# Mutations in a minibinder against a CBS domain-containing protein

Target, a CBS domain-containing protein: MRVSEGMSSLVLMIGPGHTLRQAARLMAARKVGAAVVHDADSQGYGILTERDILRSIAAEQDPDVEIAGDHLTRDVVFADPAWSLDDAAAAMLRGGFRHLIVTSGGGVAGILSMRDVVRCWSDQHITV

Starting minibinder: MHFIFLILHKLMKFDPKLKPIPGKLGKILREFIQQIKDEPPDDAKKILGDAYDDPEKRREYERELFKKLGLSEKEIEEQIKEADKQ

Backbone model:
Amino acid sequence: MRVSEGMSSLVLMIGPGHTLRQAARLMAARKVGAAVVHDADSQGYGILTERDILRSIAAEQDPDVEIAGDHLTRDVVFADPAWSLDDAAAAMLRGGFRHLIVTSGGGVAGILSMRDVVRCWSDQHITV
Amino acid sequence: MHFIFLILHKLMKFDPKLKPIPGKLGKILREFIQQIKDEPPDDAKKILGDAYDDPEKRREYERELFKKLGLSEKEIEEQIKEADKQ
């Protein structure tokens, strides 16, 4: 199975100035567990996840004050849509992260999450 | 077990230093199991089976995986002992 077959092509893109509440509302509305945060000034991508927001709430921070730019993960890893799903899962496991940004043609084509990997494996266990 | 074994086998083939470092594989495996357990229970249970709900079955599962990966009994106990310190 390829990364392109398991990834979400519906990518939520936000700015670093979005509040955690705004990000959470967008994630819930789009039914995604992560957003790609693009900071044009640093020329980098980051990932803000549901877990980052949950961690902030658990630390008793105000989601109307905290912003994505202060809570994102900057050491993102990029994947190719043609990679095997198993190789992508191995990369997540080795690096201790739960998401890959999938790039194609110089842009963001999707996000692959550990949730996507687990779902795909579960489907293979049932249907095959 | 089959998917988790395949992933760990790929990791060891790609990075052979994972085996000789005490506790490294054990910590990686426990993080992987926890990541799977954080997903919807129906999906996670299909992958983990009896290891989902039972810590002793999970430890037996870990030992079984390490045996299949070619670790000696001494290496297996070292991986588990060091991972338990977490």

All structures and effects on binding were computed predictions, not measurements.

## Step 1

Binder Phe14 was changed to Ala and Gln35 to Leu, in a starting design with no reliable placement on the target. The mutations were predicted to tighten its hold, and the variant became the current lead. Leu35 lay against target Arg98 and Met114, while Ala14 made no consistent contact. A nonpolar side chain plausibly suited that methionine, though neither mutation was tested alone.

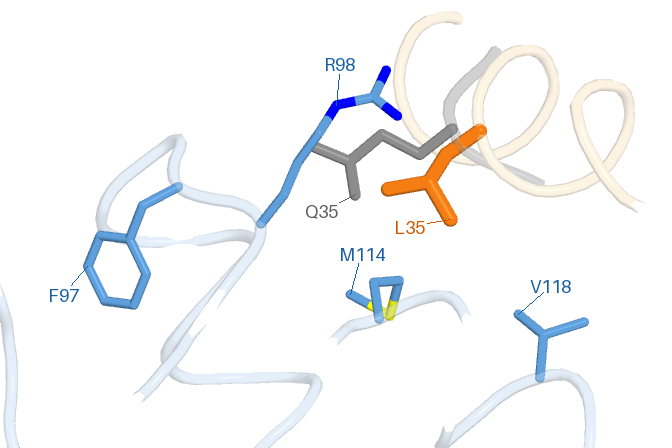
Gln35 to Leu near target Phe97, Arg98, Met114 and Val118, with the old side chain gray, the new one orange and target residues blue. Each close-up shows one of several predicted models, with close polar atoms joined by dashes; only those that persist from model to model count as bonds in the text.

## Step 2

Phe3 to Leu was paired with Glu39 to Lys. Phe3 had touched target Val117, Val118 and Trp121; Glu39 had touched Val118 and formed a salt bridge with Arg115. Judged against the current lead, the predicted hold was much looser, and the pair was dropped. No dependable pose emerged. Lys39 may have repelled target Arg115, and Leu3 offered less hydrophobic surface.

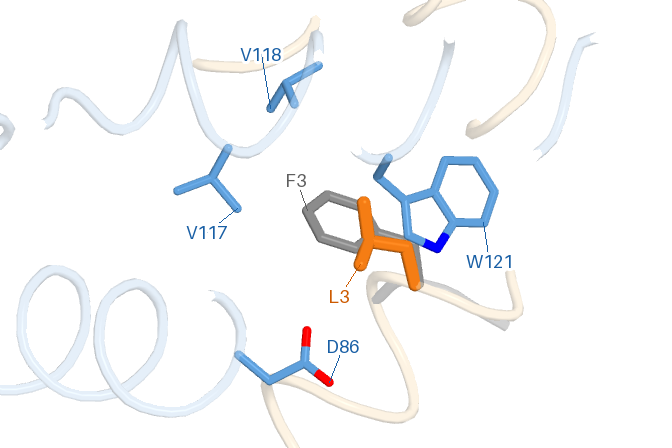
Phe3 to Leu, laid onto the earlier pose, with target Val117, Val118 and Trp121.

## Step 3

Leu8, which only grazed target Leu93, was changed to Phe. This binder was a stronger predicted hit and became the current lead. Phe8 packed against Leu93, probably because the larger ring reached farther. Binder Lys10 gained contact with target Asp87, while Ile7 lost target Asp86 and Leu93.

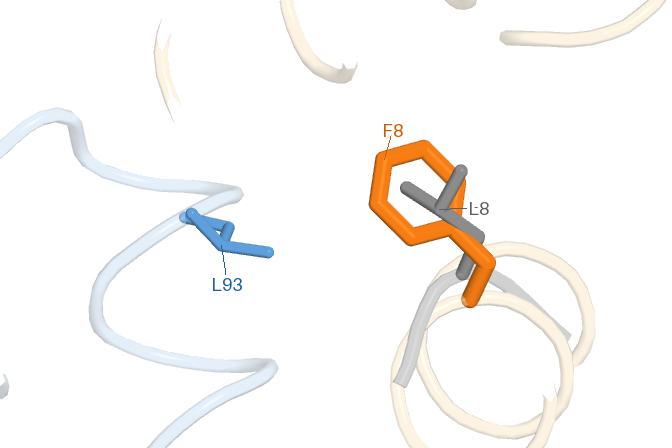
Leu8 to Phe beside target Leu93.

## Step 4

Ile28 to Leu accompanied Leu35 to Lys. Ile28 had rested on target Leu93, and Leu35 on Arg98, Met114 and Val118. The mutations left the modelled hold far looser and were discarded. The binder could not be placed reliably, perhaps because Lys35 brought positive charge to a nonpolar patch bordered by arginine.

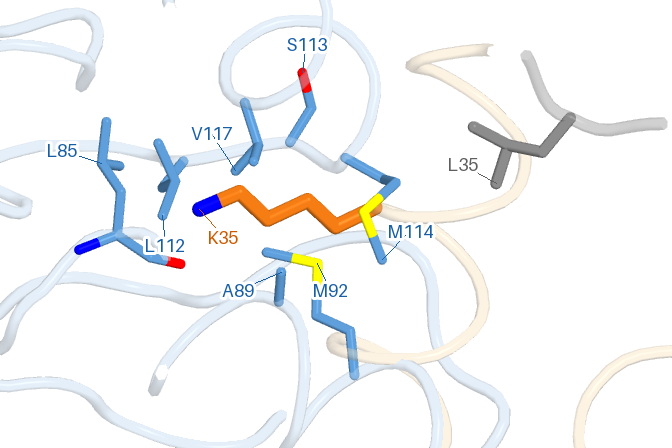
Leu35 to Lys, laid onto the earlier pose, with target Ala89, Met92, Met114 and Val117.

## Step 5

Leu6 to Met was combined with Ile7 to Arg. Leu6 had brushed target Asp86, and Ile7 had packed against Ala89 and Ala90. Against the current lead, the predicted hold was looser, so neither was kept. The binder shifted, Met6 made no lasting contact, and Arg7 formed a salt bridge with target Asp86. That bridge apparently did not repay the packing lost at positions 7 and 3.

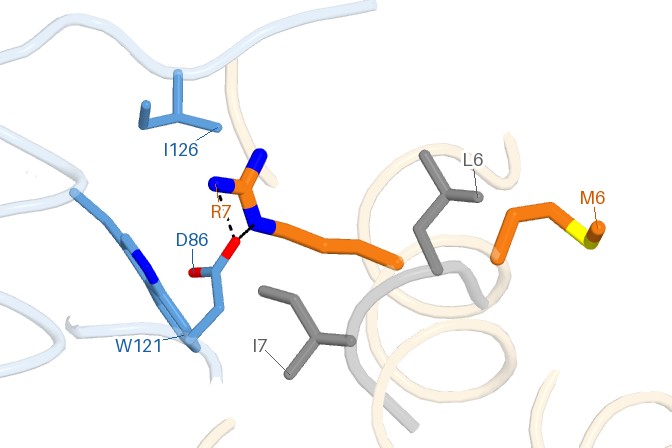
Ile7 to Arg and Leu6 to Met, with the old binder laid onto the new pose, near target Asp86, Trp121 and Ile126.

## Step 6

Phe3, still against target Val117, Val118 and Trp121, was changed to Ile. The result was a weaker predicted hit and was set aside. Ile3 touched target Asp86, Trp121 and Ile126. Binder Asp38 and Glu39 gained salt bridges to target Arg98, but in this background they seemingly could not offset lost packing, including that of Phe8 on target Leu93.

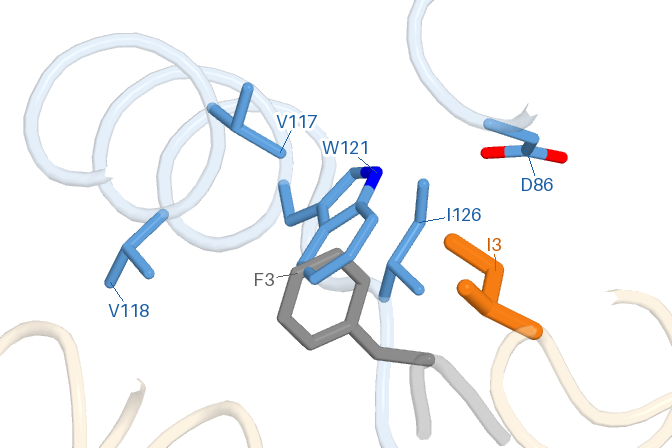
Phe3 to Ile among target Asp86, Val117, Val118, Trp121 and Ile126.

## Step 7

Leu6 to Phe was tried with Phe32 to Tyr. Leu6 had scarcely reached target Asp86, whereas Phe32 had packed against Leu93 and Met114. The pair greatly loosened the predicted hold and was rejected. No convincing pose remained. Burying a tyrosine hydroxyl among nonpolar residues may have been costly, although Phe6 could also have contributed.

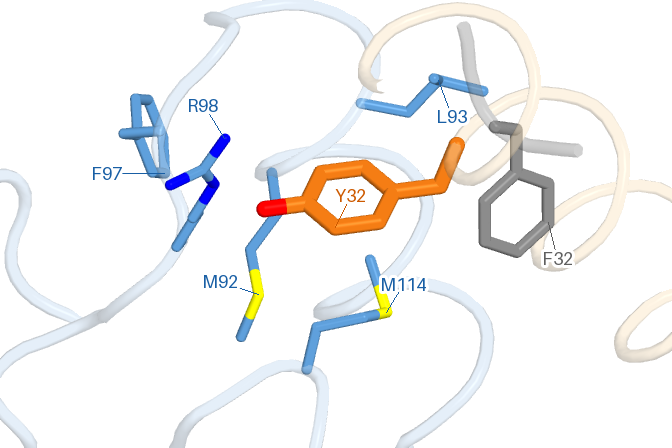
Phe32 to Tyr near target Leu93, Phe97 and Met114.

## Step 8

The mutations were Phe3 to Ile, Leu11 to Ile, Pro40 to Asn and Asp43 to Phe. On the target, Phe3 had touched Val117, Val118 and Trp121, Leu11 had touched Arg94, and Asp43 had touched Ser122; Pro40 had no regular partner. Judged against the current lead, the computed hold was firmer, and all four were carried forward.

Ile3 met target Trp121 and Ile126, and Ile11 spanned Ala90, Leu93 and Arg94. Asn40 hydrogen-bonded to target Ser122, and Phe43 covered Trp121 and Ser122. Binder Ile7 also reached the tryptophan, while Phe8 and Ile28 left target Leu93. Since Ile3 alone had fared worse, the gain probably depended on its companions.

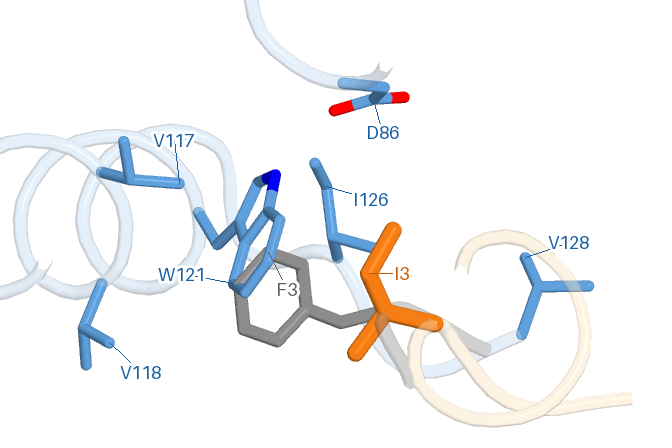
Phe3 to Ile with target Val117, Val118, Trp121, Ile126 and Val128.

## Step 9

Ile3 and Phe43 were each changed to Asp. Both had packed against target Trp121, with Ile3 also on Ile126 and Phe43 on Ser122. This binder was a far weaker predicted hit and was dropped. In a shifted pose, Asp3 touched target Trp121 and hydrogen-bonded to His125, while Asp43 only skimmed Ser122. Carboxylates were probably poor replacements for hydrophobic cover around the tryptophan.

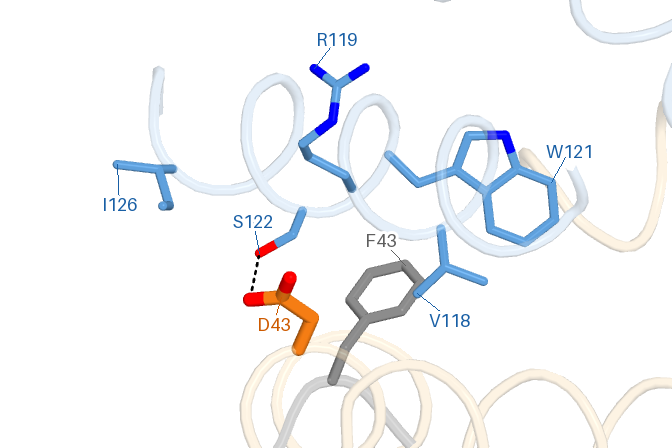
Phe43 to Asp near target Val118, Trp121, Ser122 and Ile126.

## Step 10

This step combined Ala14 to Thr, Asp15 to Thr, Glu39 to Asp and Phe43 to Tyr. Ala14 and Asp15 had touched target Arg94, Glu39 had engaged Arg115 and Val118, and Phe43 had covered Trp121 and Ser122. The mutations left the predicted hold much looser, and none was retained. Both threonines hydrogen-bonded to target Arg94, Asp39 preserved the Arg115 salt bridge, and Tyr43 added His125. Binder His2, Ile3 and Lys10 each lost a partner, but the contacts did not clearly explain so large a decline.

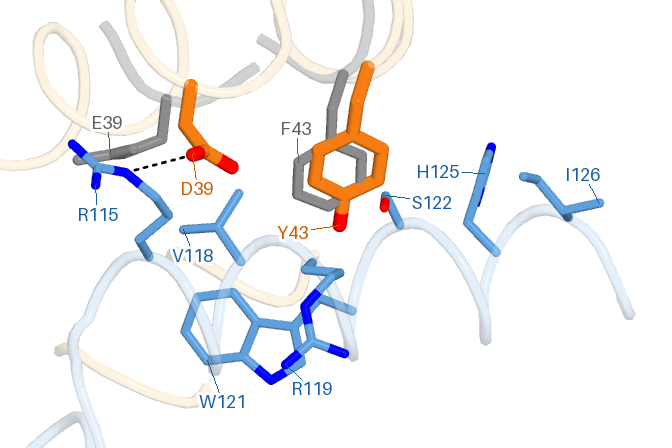
Phe43 to Tyr and Glu39 to Asp with target Arg115, Val118, Trp121, Ser122 and His125.

## Step 11

Ile3 to Phe was paired with Pro22 to Ala. Ile3 had contacted target Trp121 and Ile126; Pro22, in a loop, had no steady partner. Against the current lead, the modelled hold was far looser, and the pair was discarded. The binder moved, Phe3 kept only target Trp121, and Ala22 made no stable contact. The ring may no longer have fitted after step 8, or losing proline may have relaxed the loop.

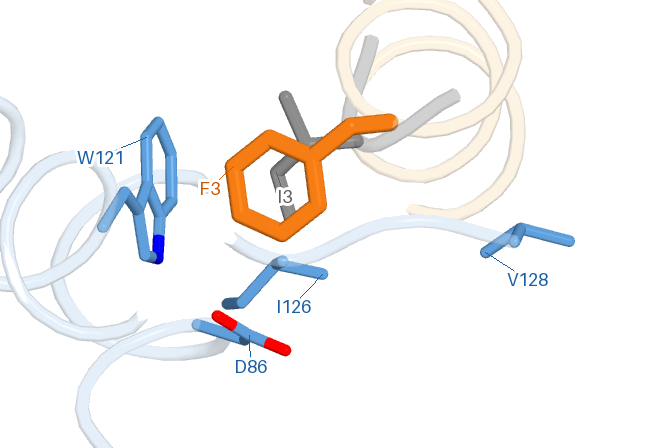
Ile3 to Phe near target Asp86, Trp121, Ile126 and Val128.

## Step 12

The mutations were Met1 to Lys, Ile3 to Leu and Ile11 to Leu. Met1 had grazed target Val128, Ile3 had touched Trp121 and Ile126, and Ile11 had spanned Ala90, Leu93 and Arg94. The variant was a much weaker predicted hit and was not kept. The pose changed, leaving Lys1 without a partner, Leu3 on target Val128, and Leu11 on Asp86 and Ala90. Leucine's different branching may have displaced the first helix.

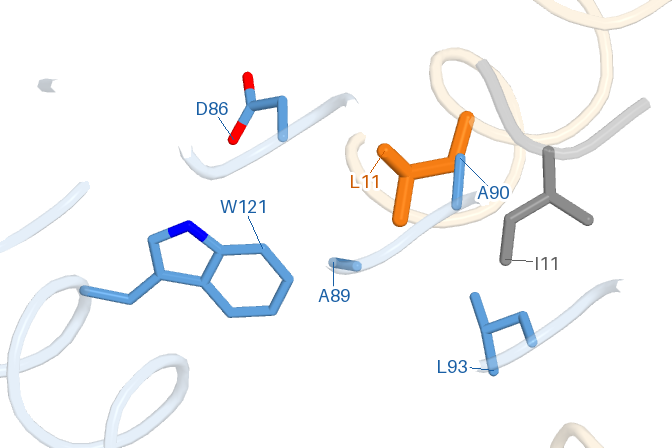
Ile11 to Leu, with the old binder laid onto the new pose, near target Asp86, Ala90 and Leu93.

## Step 13

Met1 to Val, Ile7 to Asn, Lys10 to Tyr and Glu39 to Asp were made together. Met1 had brushed target Val128, and Ile7 had touched Asp86, Ala90 and Trp121. Lys10 and Glu39 had formed salt bridges with target Asp87 and Arg115, respectively. The set sharply loosened the predicted hold and was rejected. No reliable pose was found, plausibly because Asn7 made a hydrophobic contact polar while Tyr10 removed a charge pair.

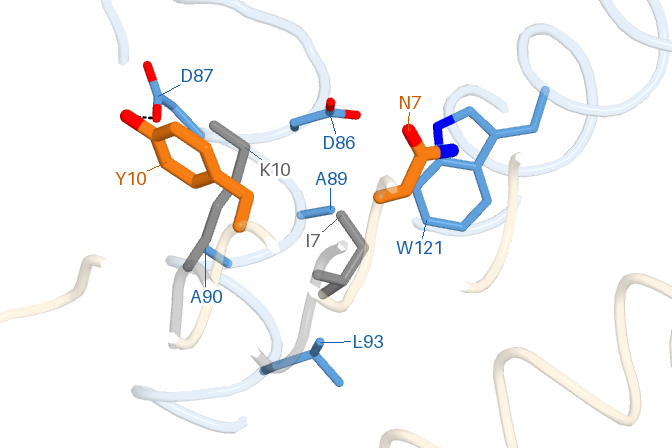
Ile7 to Asn and Lys10 to Tyr with target Asp86, Asp87, Ala90 and Trp121.

## Step 14

Ile36 to Leu, Glu39 to Tyr and Glu73 to Asp were combined. Ile36 and Glu39 had touched target Val118, with Glu39 also bridging to Arg115; Glu73 had no consistent contact. Judged against the current lead, the predicted hold was firmer, and this variant replaced it.

Leu36 reached both target Val118 and Trp121. Tyr39 packed against target Met114, Arg115 and Val118 and hydrogen-bonded to Arg98. Binder Ile28 regained target Leu93, while Asp73 remained unengaged. Broader packing probably outweighed the lost salt bridge, although no mutation was isolated.

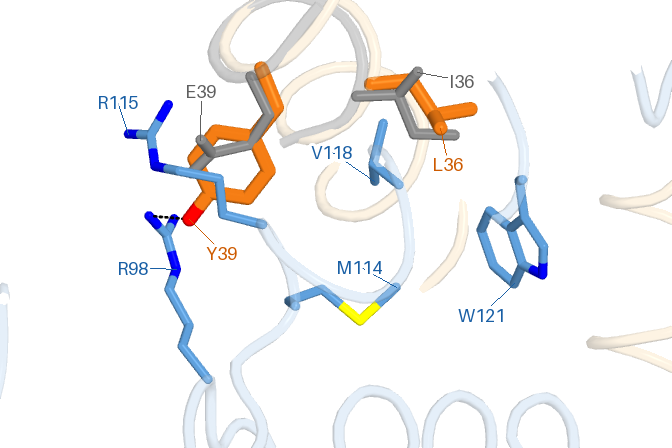
Glu39 to Tyr and Ile36 to Leu with target Arg98, Met114, Arg115, Val118 and Trp121.

## Step 15

The mutations were Ile11 to Val, Leu18 to Tyr, Leu36 to Met and Asn40 to Asp. On the target, Ile11 had touched Ala90, Leu93 and Arg94; Leu18, Arg94; and Leu36, Val118 and Trp121. Asn40 had hydrogen-bonded to target Ser122. This binder was a far weaker predicted hit and was dropped. It lacked a trustworthy pose, perhaps because four fitted contacts were disturbed at once.

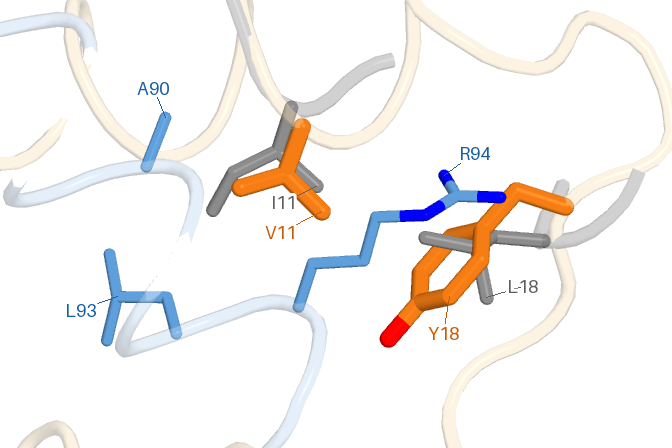
Ile11 to Val and Leu18 to Tyr near target Ala90, Leu93 and Arg94.

## Step 16

Asp42 to Glu, Asp50 to Glu and Gln79 to Ile altered residues without steady target contacts. The mutations left the predicted hold about as it was, and the current lead stayed. The new residues likewise made no regular contact, which probably explained the indifference, though binder Leu35 lost target Met114.

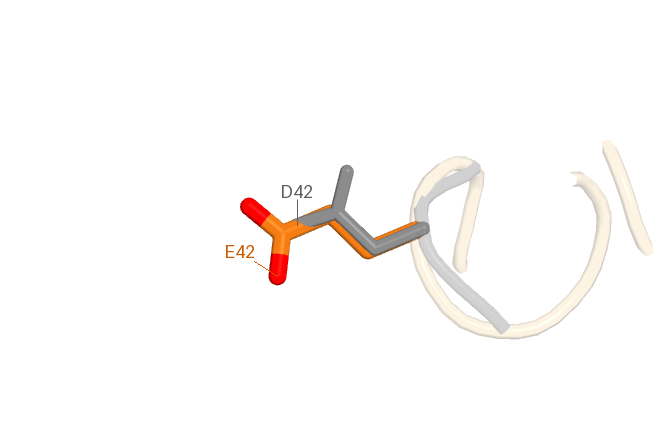
Asp42 to Glu, with no target residue close enough to draw.

## Step 17

Ile11 to Leu was paired with Leu36 to Phe. Ile11 had touched target Ala90, Leu93 and Arg94, and Leu36 had touched Val118 and Trp121. Against the current lead, the computed hold was much looser, and the pair was discarded. Leu11 lost target Ala90. Phe36 kept both partners, but its bulk may have displaced binder Tyr39, which lost target Met114 and the hydrogen bond to Arg98.

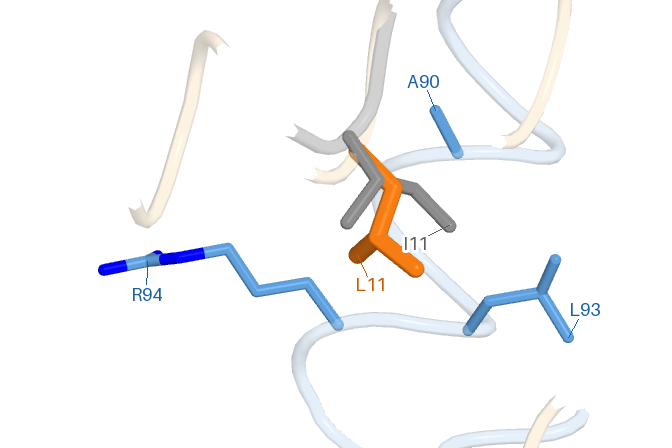
Ile11 to Leu beside target Ala90, Leu93 and Arg94.

## The final design and the target's preferences

The best design came from step 14 and carried the mutations of steps 1, 3, 8 and 14. It had a confidently modelled interface and was predicted to bind far better than the start.

Final sequence: MHIIFLIFHKIMKADPKLKPIPGKLGKILREFIQLLKDYNPDFAKKILGDAYDDPEKRREYERELFKKLGLSDKEIEEQIKEADKQ

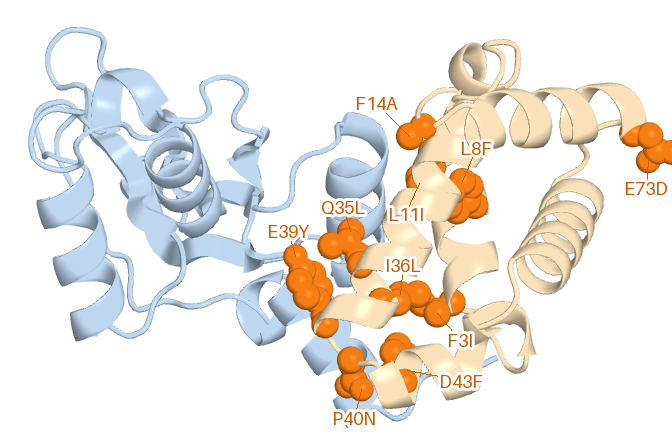
The final complex, with the target pale blue, the binder pale orange and side chains differing from the start as orange spheres.

The predictions favored hydrophobic cover around target Trp121, supplied by binder Ile3, Ile7, Phe32, Leu36 and Phe43. They also favored nonpolar side chains on target Leu93 (binder Ile11, Ile28 and Phe32) and Met114 (binder Leu35). Polar contacts complemented this packing: binder Lys10 paired with target Asp87, Asn40 with Ser122, and Tyr39 with Arg98, the tyrosine also lying across Met114, Arg115 and Val118.

The predictions disfavored variants with charged or polar replacements at binder positions 3, 7, 32, 35 or 43, or with Lys39 facing target Arg115. Extra salt bridges and hydrogen bonds did not rescue variants that lost packing. Shape also seemed to matter, with Ile preferred at 3 and 11 only once the surrounding positions had changed as in step 8. Because most mutations were made in groups, these preferences remained inferences about combinations.